Q: One aspartate on a helix of this acyl carrier protein meets two heavy-chain loops of an antibody Fv.

The target is: MSGKVLCFWLIWFSQVEVFGPFDPPKQLTFKQVEERVLKAIRAWDRFPADKETLLKLEADFSKDLGFDSLDQVEIMMAVEDEFGFEIPLEDSEKLKTPRDVFKYVCEREDVFE

The starting Fv is: VH: EVQLQQSGAELVKPGASVKLSCTASGFTFTSRFMHWVKQRPEQGLEWIGRINTSNGETKYDPKFQGKATITADTSSNTAYLQLSSLTSEDTAVYYCARLTSLQYWGQGTTLTVSS VL: DIVLTQSQKFMSTSVGDRVSVTCKASQNVVLRLAWYQQKPGQSPKALIYSVARRASGVPDRFTGSGSGTDFTLTISNVQSEDLAEYFCQQQASTPYTFGGGTKLEIK

In silico complex, binder last:
Amino acid sequence: MSGKVLCFWLIWFSQVEVFGPFDPPKQLTFKQVEERVLKAIRAWDRFPADKETLLKLEADFSKDLGFDSLDQVEIMMAVEDEFGFEIPLEDSEKLKTPRDVFKYVCEREDVFE
Amino acid sequence: EVQLQQSGAELVKPGASVKLSCTASGFTFTSRFMHWVKQRPEQGLEWIGRINTSNGETKYDPKFQGKATITADTSSNTAYLQLSSLTSEDTAVYYCARLTSLQYWGQGTTLTVSS
Amino acid sequence: DIVLTQSQKFMSTSVGDRVSVTCKASQNVVLRLAWYQQKPGQSPKALIYSVARRASGVPDRFTGSGSGTDFTLTISNVQSEDLAEYFCQQQASTPYTFGGGTKLEIK
Repeated sequence: MSGKVLCFWLIWFSQVEVFGPFDPPKQLTFKQVEERVLKAIRAWDRFPADKETLLKLEADFSKDLGFDSLDQVEIMMAVEDEFGFEIPLEDSEKLKTPRDVFKYVCEREDVFE
Repeated sequence: EVQLQQSGAELVKPGASVKLSCTASGFTFTSRFMHWVKQRPEQGLEWIGRINTSNGETKYDPKFQGKATITADTSSNTAYLQLSSLTSEDTAVYYCARLTSLQYWGQGTTLTVSS
Repeated sequence: DIVLTQSQKFMSTSVGDRVSVTCKASQNVVLRLAWYQQKPGQSPKALIYSVARRASGVPDRFTGSGSGTDFTLTISNVQSEDLAEYFCQQQASTPYTFGGGTKLEIK
């Protein structure tokens, strides 16, 4: 915790001061990440309303939801917009379910419980 | 309906600074990113950078580091582009935009740098 | 940086024709390629995203195609209102970049 935590803290304060009146960052919880992952997928403009009840953490984008590779690229873009970071293609190709996305976001945002 | 309303045209002298604004309104989706784009007739469209409107983190094209500063005020849904040490090369139309599944572009702000 | 090259800067055509605007990327853009239309005096308007997906309200005479590094915007049955400049754009890697544009003139 010692050196890494201190460096992170200094970088964080520098960003807040430079960018004006943003609230201090809050640590996300697993529940918040899960809720936001599902929200981001529903926010995809082509999300089929008849599949709302099928959208669960374990639902395979291709096999269970019927989404093709273009759909999945757009879903990943919606996740990027929700969380405000970019997902490299090599990582996004491995994310086959909302649970995979959840794990990736938790790892990227340093969310631990 | 999402709308991006940009501030009015600016006429400024070389060496000065200017701050352009872009206010988002309406409802269709939430995106954490706001982008700025520069357009000149001979140079086309150039991406300047973007800001994450939830935490203020920015990323810039290296060509604009030191020239451009992007900020946001989340309470007013407004993003800003500040340009410093203005030269004739900064004369352009500047757009704010949302860039995801589908884009919303502001109407553009014309900046003229003239002595 | 990913460079997008639109080799044709100007194209001239007639109403009813079919035209193709090309865009070549310096590296794979992984399906994150868009096309914009900019009419004189207006902001850019999205036509196509994800290589081939039409934006809402865009007529189906606009089609996008391509893969890897070579992409095409095809306008079938050109109309007088298609007088515009057309840009490709990639969102695969920052800095995001645009093609140099192709101005379409209608005779």

What surrounds that residue?

A: It is target Asp81, in an acidic stretch with Glu74, Glu80, Glu82 and Glu86. The structures and outcomes here are all predictions, with no measured affinity behind them. HC and LC mark the binder's heavy and light chains, each numbered sequentially.

Q: What does LC Tyr49Asp do?

A: The design ranks worse than the start. The framework tyrosine hydrogen-bonds to target Arg46 and rests against Glu74. The aspartate cannot be placed reliably, but Glu74 might repel it.

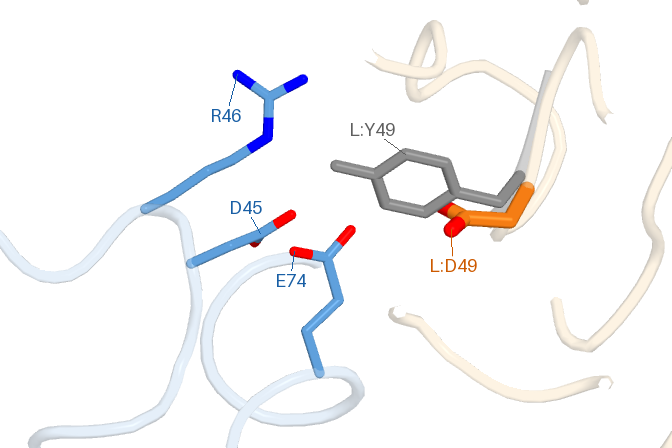
LC Tyr49Asp overlaid on the earlier pose, with the old side chain gray, the new one orange, and target Asp45, Arg46 and Glu74 blue. Dashes in these pictures mark polar contacts in a single prediction; some don't hold up in repeat predictions, and the text doesn't count them.

Q: And LC Arg32His?

A: Computed binding goes down sharply. This CDR-L1 arginine lies against target Met77 and forms a salt bridge with Glu80. The new pose is uncertain, but a shorter, mostly neutral histidine probably cannot keep that bridge.

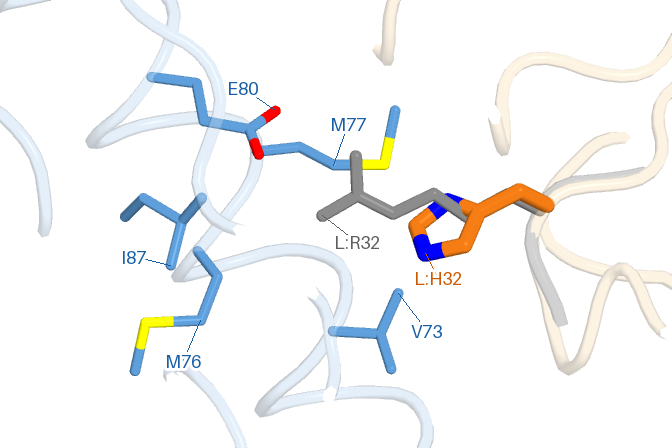
LC Arg32His overlaid on the earlier pose, near target Met77 and Glu80.

Q: What about HC Asn55Met, Glu57Tyr and Thr100Asn together?

A: They are computed to be unfavorable. HC Thr100 hydrogen-bonds to target Asp81, while the other two hardly engage the target. With no dependable new pose, the cause stays open.

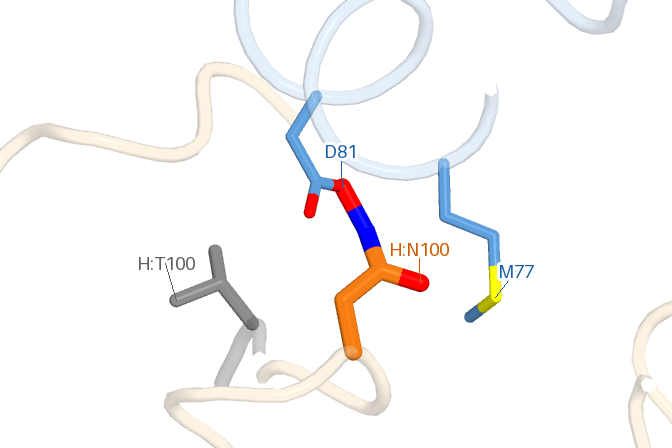
HC Thr100Asn beside target Met77 and Asp81.

Q: How does HC Phe33Leu fare?

A: The modelled interface improves greatly, making this the best design so far. In CDR-H1, phenylalanine touches target Gly84 and Phe85, whereas leucine touches only Gly84. HC Asn52 gains a hydrogen bond to the backbone of target Phe83, so leucine's shape may let this target loop settle better.

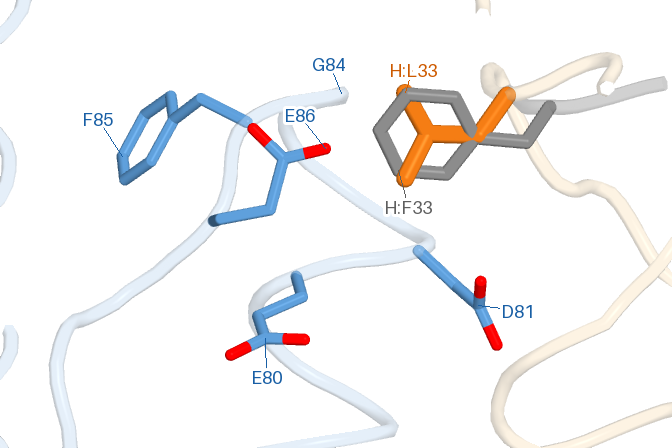
HC Phe33Leu beside target Gly84 and Phe85.

Q: On that design, what about HC Asn52Tyr and Gly56Leu with LC Arg32Pro and Arg53Glu?

A: The result ranks far worse, with no trustworthy pose. HC Asn52 bonds to the target backbone, and the LC arginines pair with target Asp71, Glu74 and Glu80. Removing both positive charges and adding a negative one is a likely cost.

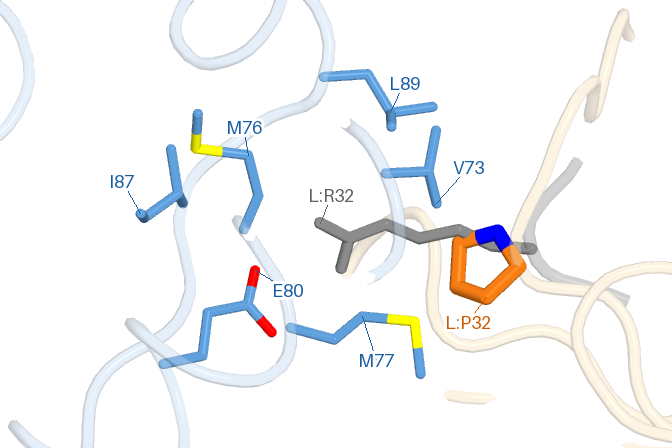
LC Arg32Pro overlaid on the earlier pose, near target Val73, Met77 and Glu80.

Q: And HC Leu33Trp and Ser101Gly with LC Ala92Ser?

A: Computed binding goes down steeply, and the geometry is unresolved. Tryptophan may crowd target Gly84, glycine removes a hydroxyl that bonds to Asp81, and serine adds polarity beside Leu89. Any of these could contribute.

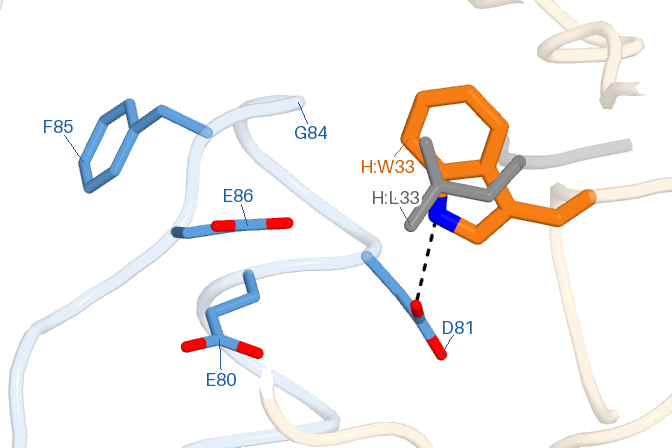
HC Leu33Trp near target Asp81, Gly84 and Phe85.

Q: What comes of HC Phe29Trp, Leu33Ile and Gly56Val with LC Leu31Met?

A: They are computed to be strongly unfavorable. HC Leu33 sits on target Gly84, and LC Leu31 on target Leu70 and Val73. The replacements cannot be located with confidence, so contacts do not explain the drop.

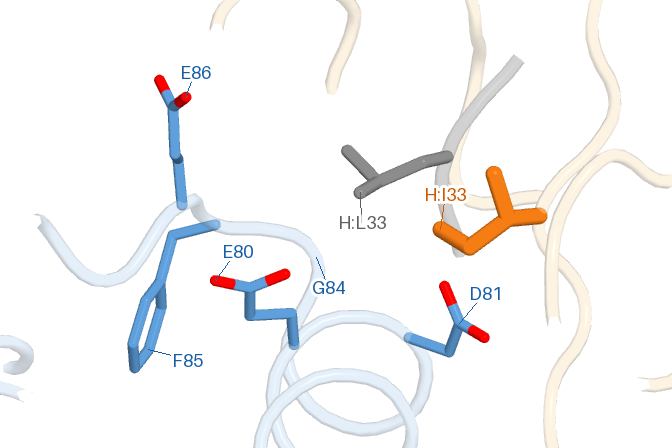
HC Leu33Ile near target Asp81, Gly84 and Phe85.

Q: How about HC Leu33Met, Thr53Ala and Glu57Asp with LC Thr94Ser?

A: The modelled interface deteriorates badly. The binder shifts, and methionine meets target Asp81 instead of Gly84. LC Ser94 gains hydrogen bonds to target Glu86, but HC Ser31 loses its bond to target Asp81. New bonds apparently do not offset the displacement.

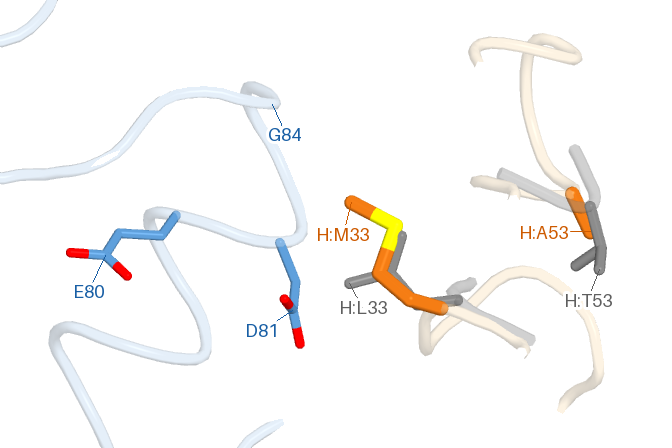
HC Leu33Met and Thr53Ala near target Asp81 and Gly84, with the old binder overlaid on the new pose.

Q: What does HC Thr100Val do alone?

A: It ranks about the same and is not kept. This CDR-H3 position trades a hydrogen bond to target Asp81 for packing against Met77 and Asp81, seemingly an even exchange.

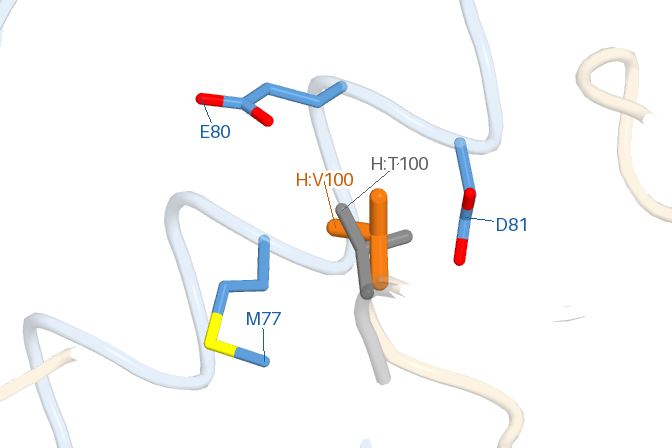
HC Thr100Val beside target Met77, Glu80 and Asp81.

Q: And HC Phe29Leu, Arg32His and Leu33Phe?

A: That design ranks far worse. The pose moves, and histidine bonds to target Asp81 but lacks arginine's salt bridge to Glu82. Phenylalanine touches more of the target loop, yet restoring it undoes an earlier favorable change.

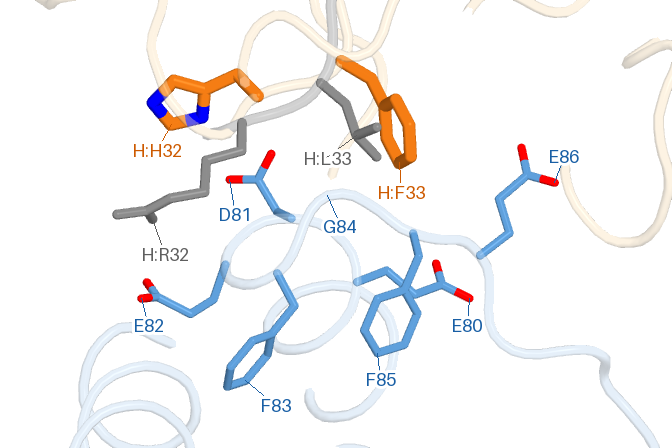
HC Arg32His and Leu33Phe along target Glu80 through Glu86.

Q: What about HC Leu102Asp with LC Leu31Ala and Ala92Pro?

A: Computed binding goes down a long way. Alanine keeps target Val73 but loses Leu70, proline only grazes Leu89, and the new aspartate lies near target Asp81. Thinner hydrophobic packing and charge repulsion are both plausible causes.

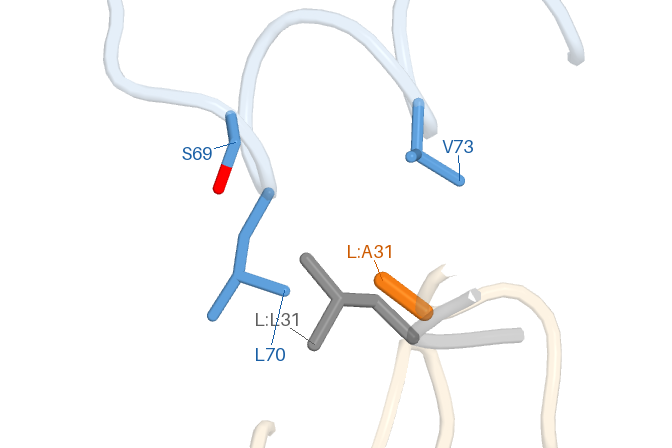
LC Leu31Ala beside target Ser69, Leu70 and Val73.

Q: How do HC Arg32Lys, LC Val30Asp and LC Ser93Tyr fare?

A: The modelled interface improves, and all three join the best design so far. Where serine has no lasting contact, the CDR-L3 tyrosine lies against target Leu89 and hydrogen-bonds to Glu90. LC Asp30 still touches target Leu89, while HC Lys32 keeps the backbone bond to target Asp81 without the Glu82 salt bridge. Tyrosine may supply the gain, but no design isolates it.

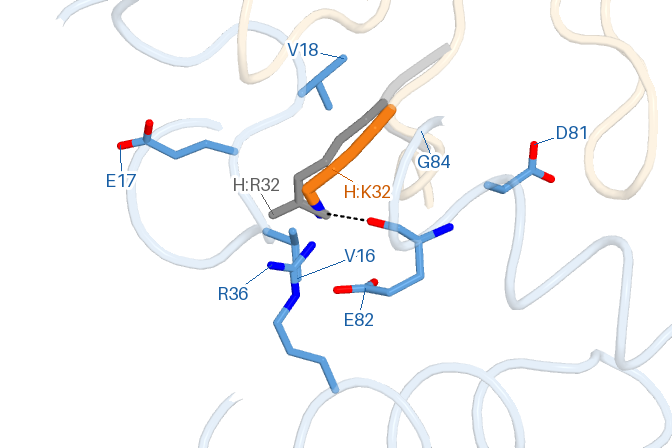
HC Arg32Lys near target Arg36, Asp81 and Glu82, with the old binder overlaid on the new pose.

Q: From there, what about HC Gly26Gln and Phe27Tyr with LC Leu31Phe?

A: Computed binding is essentially level, and the changes are dropped. Neither HC position holds a steady contact, and phenylalanine covers target Ser69, Leu70 and Val73 just as leucine does.

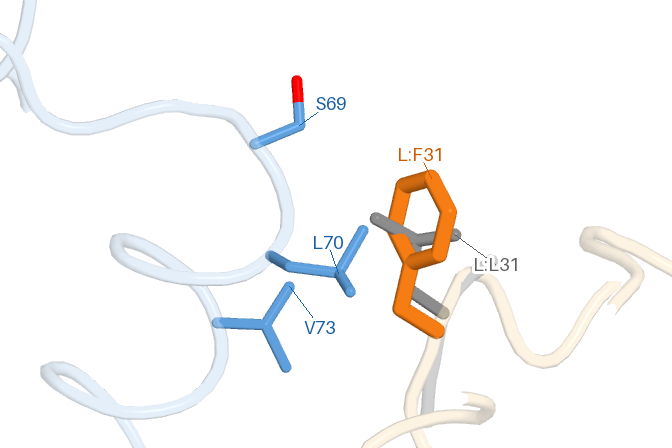
LC Leu31Phe beside target Ser69, Leu70 and Val73.

Q: And HC Phe27Tyr and Ser101Pro with LC Tyr96Asn?

A: The combination is computed to be highly unfavorable. HC Ser101 bonds to target Asp81 through both backbone and side chain. Proline, with neither an amide hydrogen nor a hydroxyl, meets target Glu74 in a shifted pose. HC Ser31 and Lys32 also lose contacts with target Asp81, suggesting a loosened anchor.

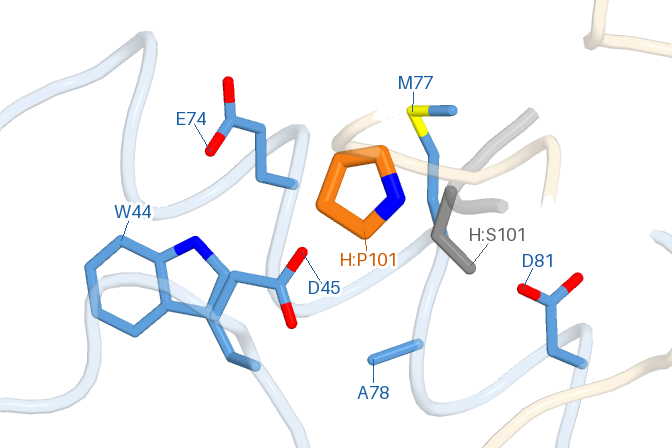
HC Ser101Pro near target Glu74, Met77 and Asp81.

Q: What happens with HC Phe27Trp, Lys32Trp and Asn52Ser plus LC Asp30Val?

A: The design ranks far worse, and its placement is unclear. Tryptophan may not fit where lysine meets target Asp81 and Glu82, and serine may fall short of the backbone at Phe83 and Gly84.

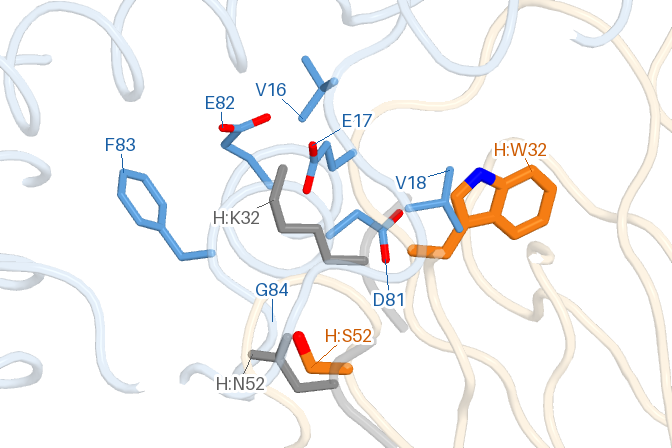
HC Lys32Trp and Asn52Ser overlaid on the earlier pose, along target Asp81 through Gly84.

Q: What does HC Ser31Arg do?

A: The modelled interface deteriorates. Arginine reaches the backbone of target Ala43 and still touches Asp81, but serine's hydrogen bond to Asp81 is gone. That bond seems more useful here than added positive charge.

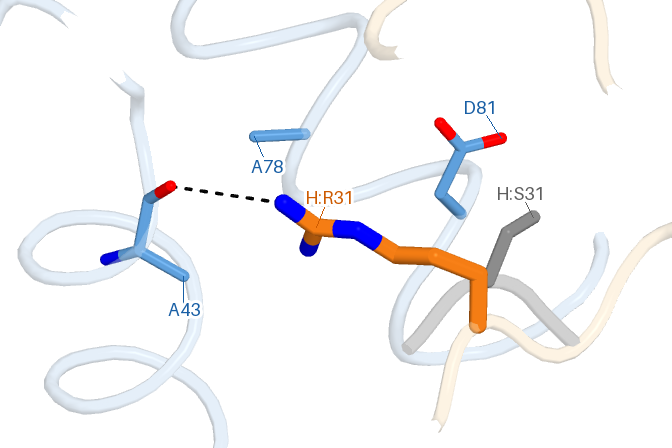
HC Ser31Arg near target Ala43, Ala78 and Asp81.

Q: And HC Lys32Gln?

A: Computed binding goes down. Glutamine keeps the backbone bond to target Asp81 and avoids lysine's like-charge approach to Arg36 and Lys39, but leaves Glu82 for Phe83 and Gly84. A positive charge near Glu82 appears worth some repulsion.

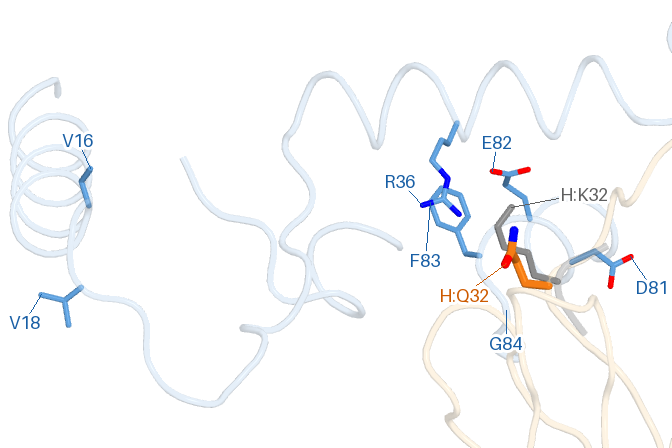
HC Lys32Gln near target Arg36, Asp81, Glu82 and Phe83.

Q: What about HC Glu57Arg, Thr58Ala and Leu99Lys with LC Gln91Asn?

A: This design ranks better and becomes the best so far. HC Arg57 in CDR-H2 forms a salt bridge with target Glu109, where glutamate has no stable partner. HC Lys99 rests against target Asp81, which leucine only brushes, and HC Thr100 gains a bond to target Glu80. The other two positions make little or no contact. Better charge matching is a likely explanation, though the changes are not separated.

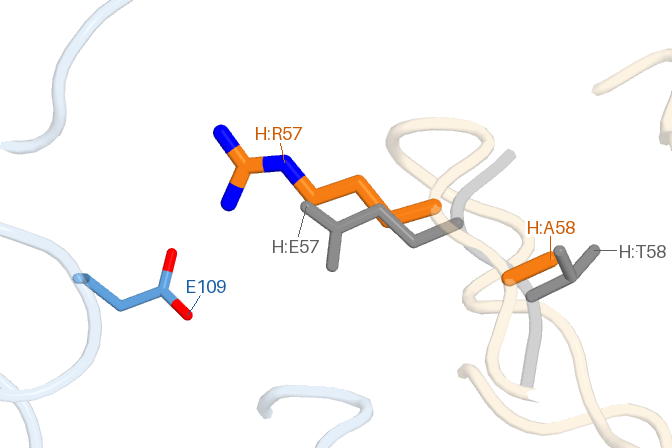
HC Glu57Arg and Thr58Ala with target Glu109.

Q: Which design is best overall?

A: That one, which ranks far better than the start. It carries HC Arg32Lys, Phe33Leu, Glu57Arg, Thr58Ala and Leu99Lys, with LC Val30Asp, Gln91Asn and Ser93Tyr.

Its sequence is: VH: EVQLQQSGAELVKPGASVKLSCTASGFTFTSKLMHWVKQRPEQGLEWIGRINTSNGRAKYDPKFQGKATITADTSSNTAYLQLSSLTSEDTAVYYCARKTSLQYWGQGTTLTVSS VL: DIVLTQSQKFMSTSVGDRVSVTCKASQNVDLRLAWYQQKPGQSPKALIYSVARRASGVPDRFTGSGSGTDFTLTISNVQSEDLAEYFCQQNAYTPYTFGGGTKLEIK

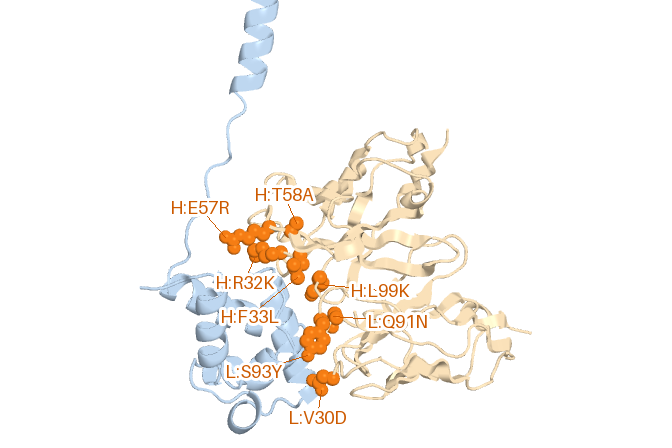
The whole final complex, with the target pale blue, the binder pale orange and side chains that differ from the start as orange spheres.

Q: So what does this target want from a binder?

A: The predictions favor small hydrogen-bonding side chains around target Asp81, notably HC Ser31, though valine can replace HC Thr100. At the target's Gly84 loop, they favor leucine over phenylalanine at HC 33, with HC Asn52 bonding to the backbone.

They also favor positive residues placed against particular target acids: LC Arg32 with Glu80, LC Arg53 with Asp71 and Glu74, HC Arg50 and Lys59 with Glu86, and HC Arg57 with Glu109. HC Lys32 bridges to target Glu82 in the final model. Leucine or phenylalanine suits LC 31 over target Leu70 and Val73, while tyrosines at LC 49 and 93 combine packing with hydrogen bonds.

The predictions disfavor removing the positive charge at position 32 of either chain, arginine at HC 31 and aspartate at LC 49. Prolines in the contact loops and tryptophan at HC 32 or 33 also look risky, though they appear only alongside other changes.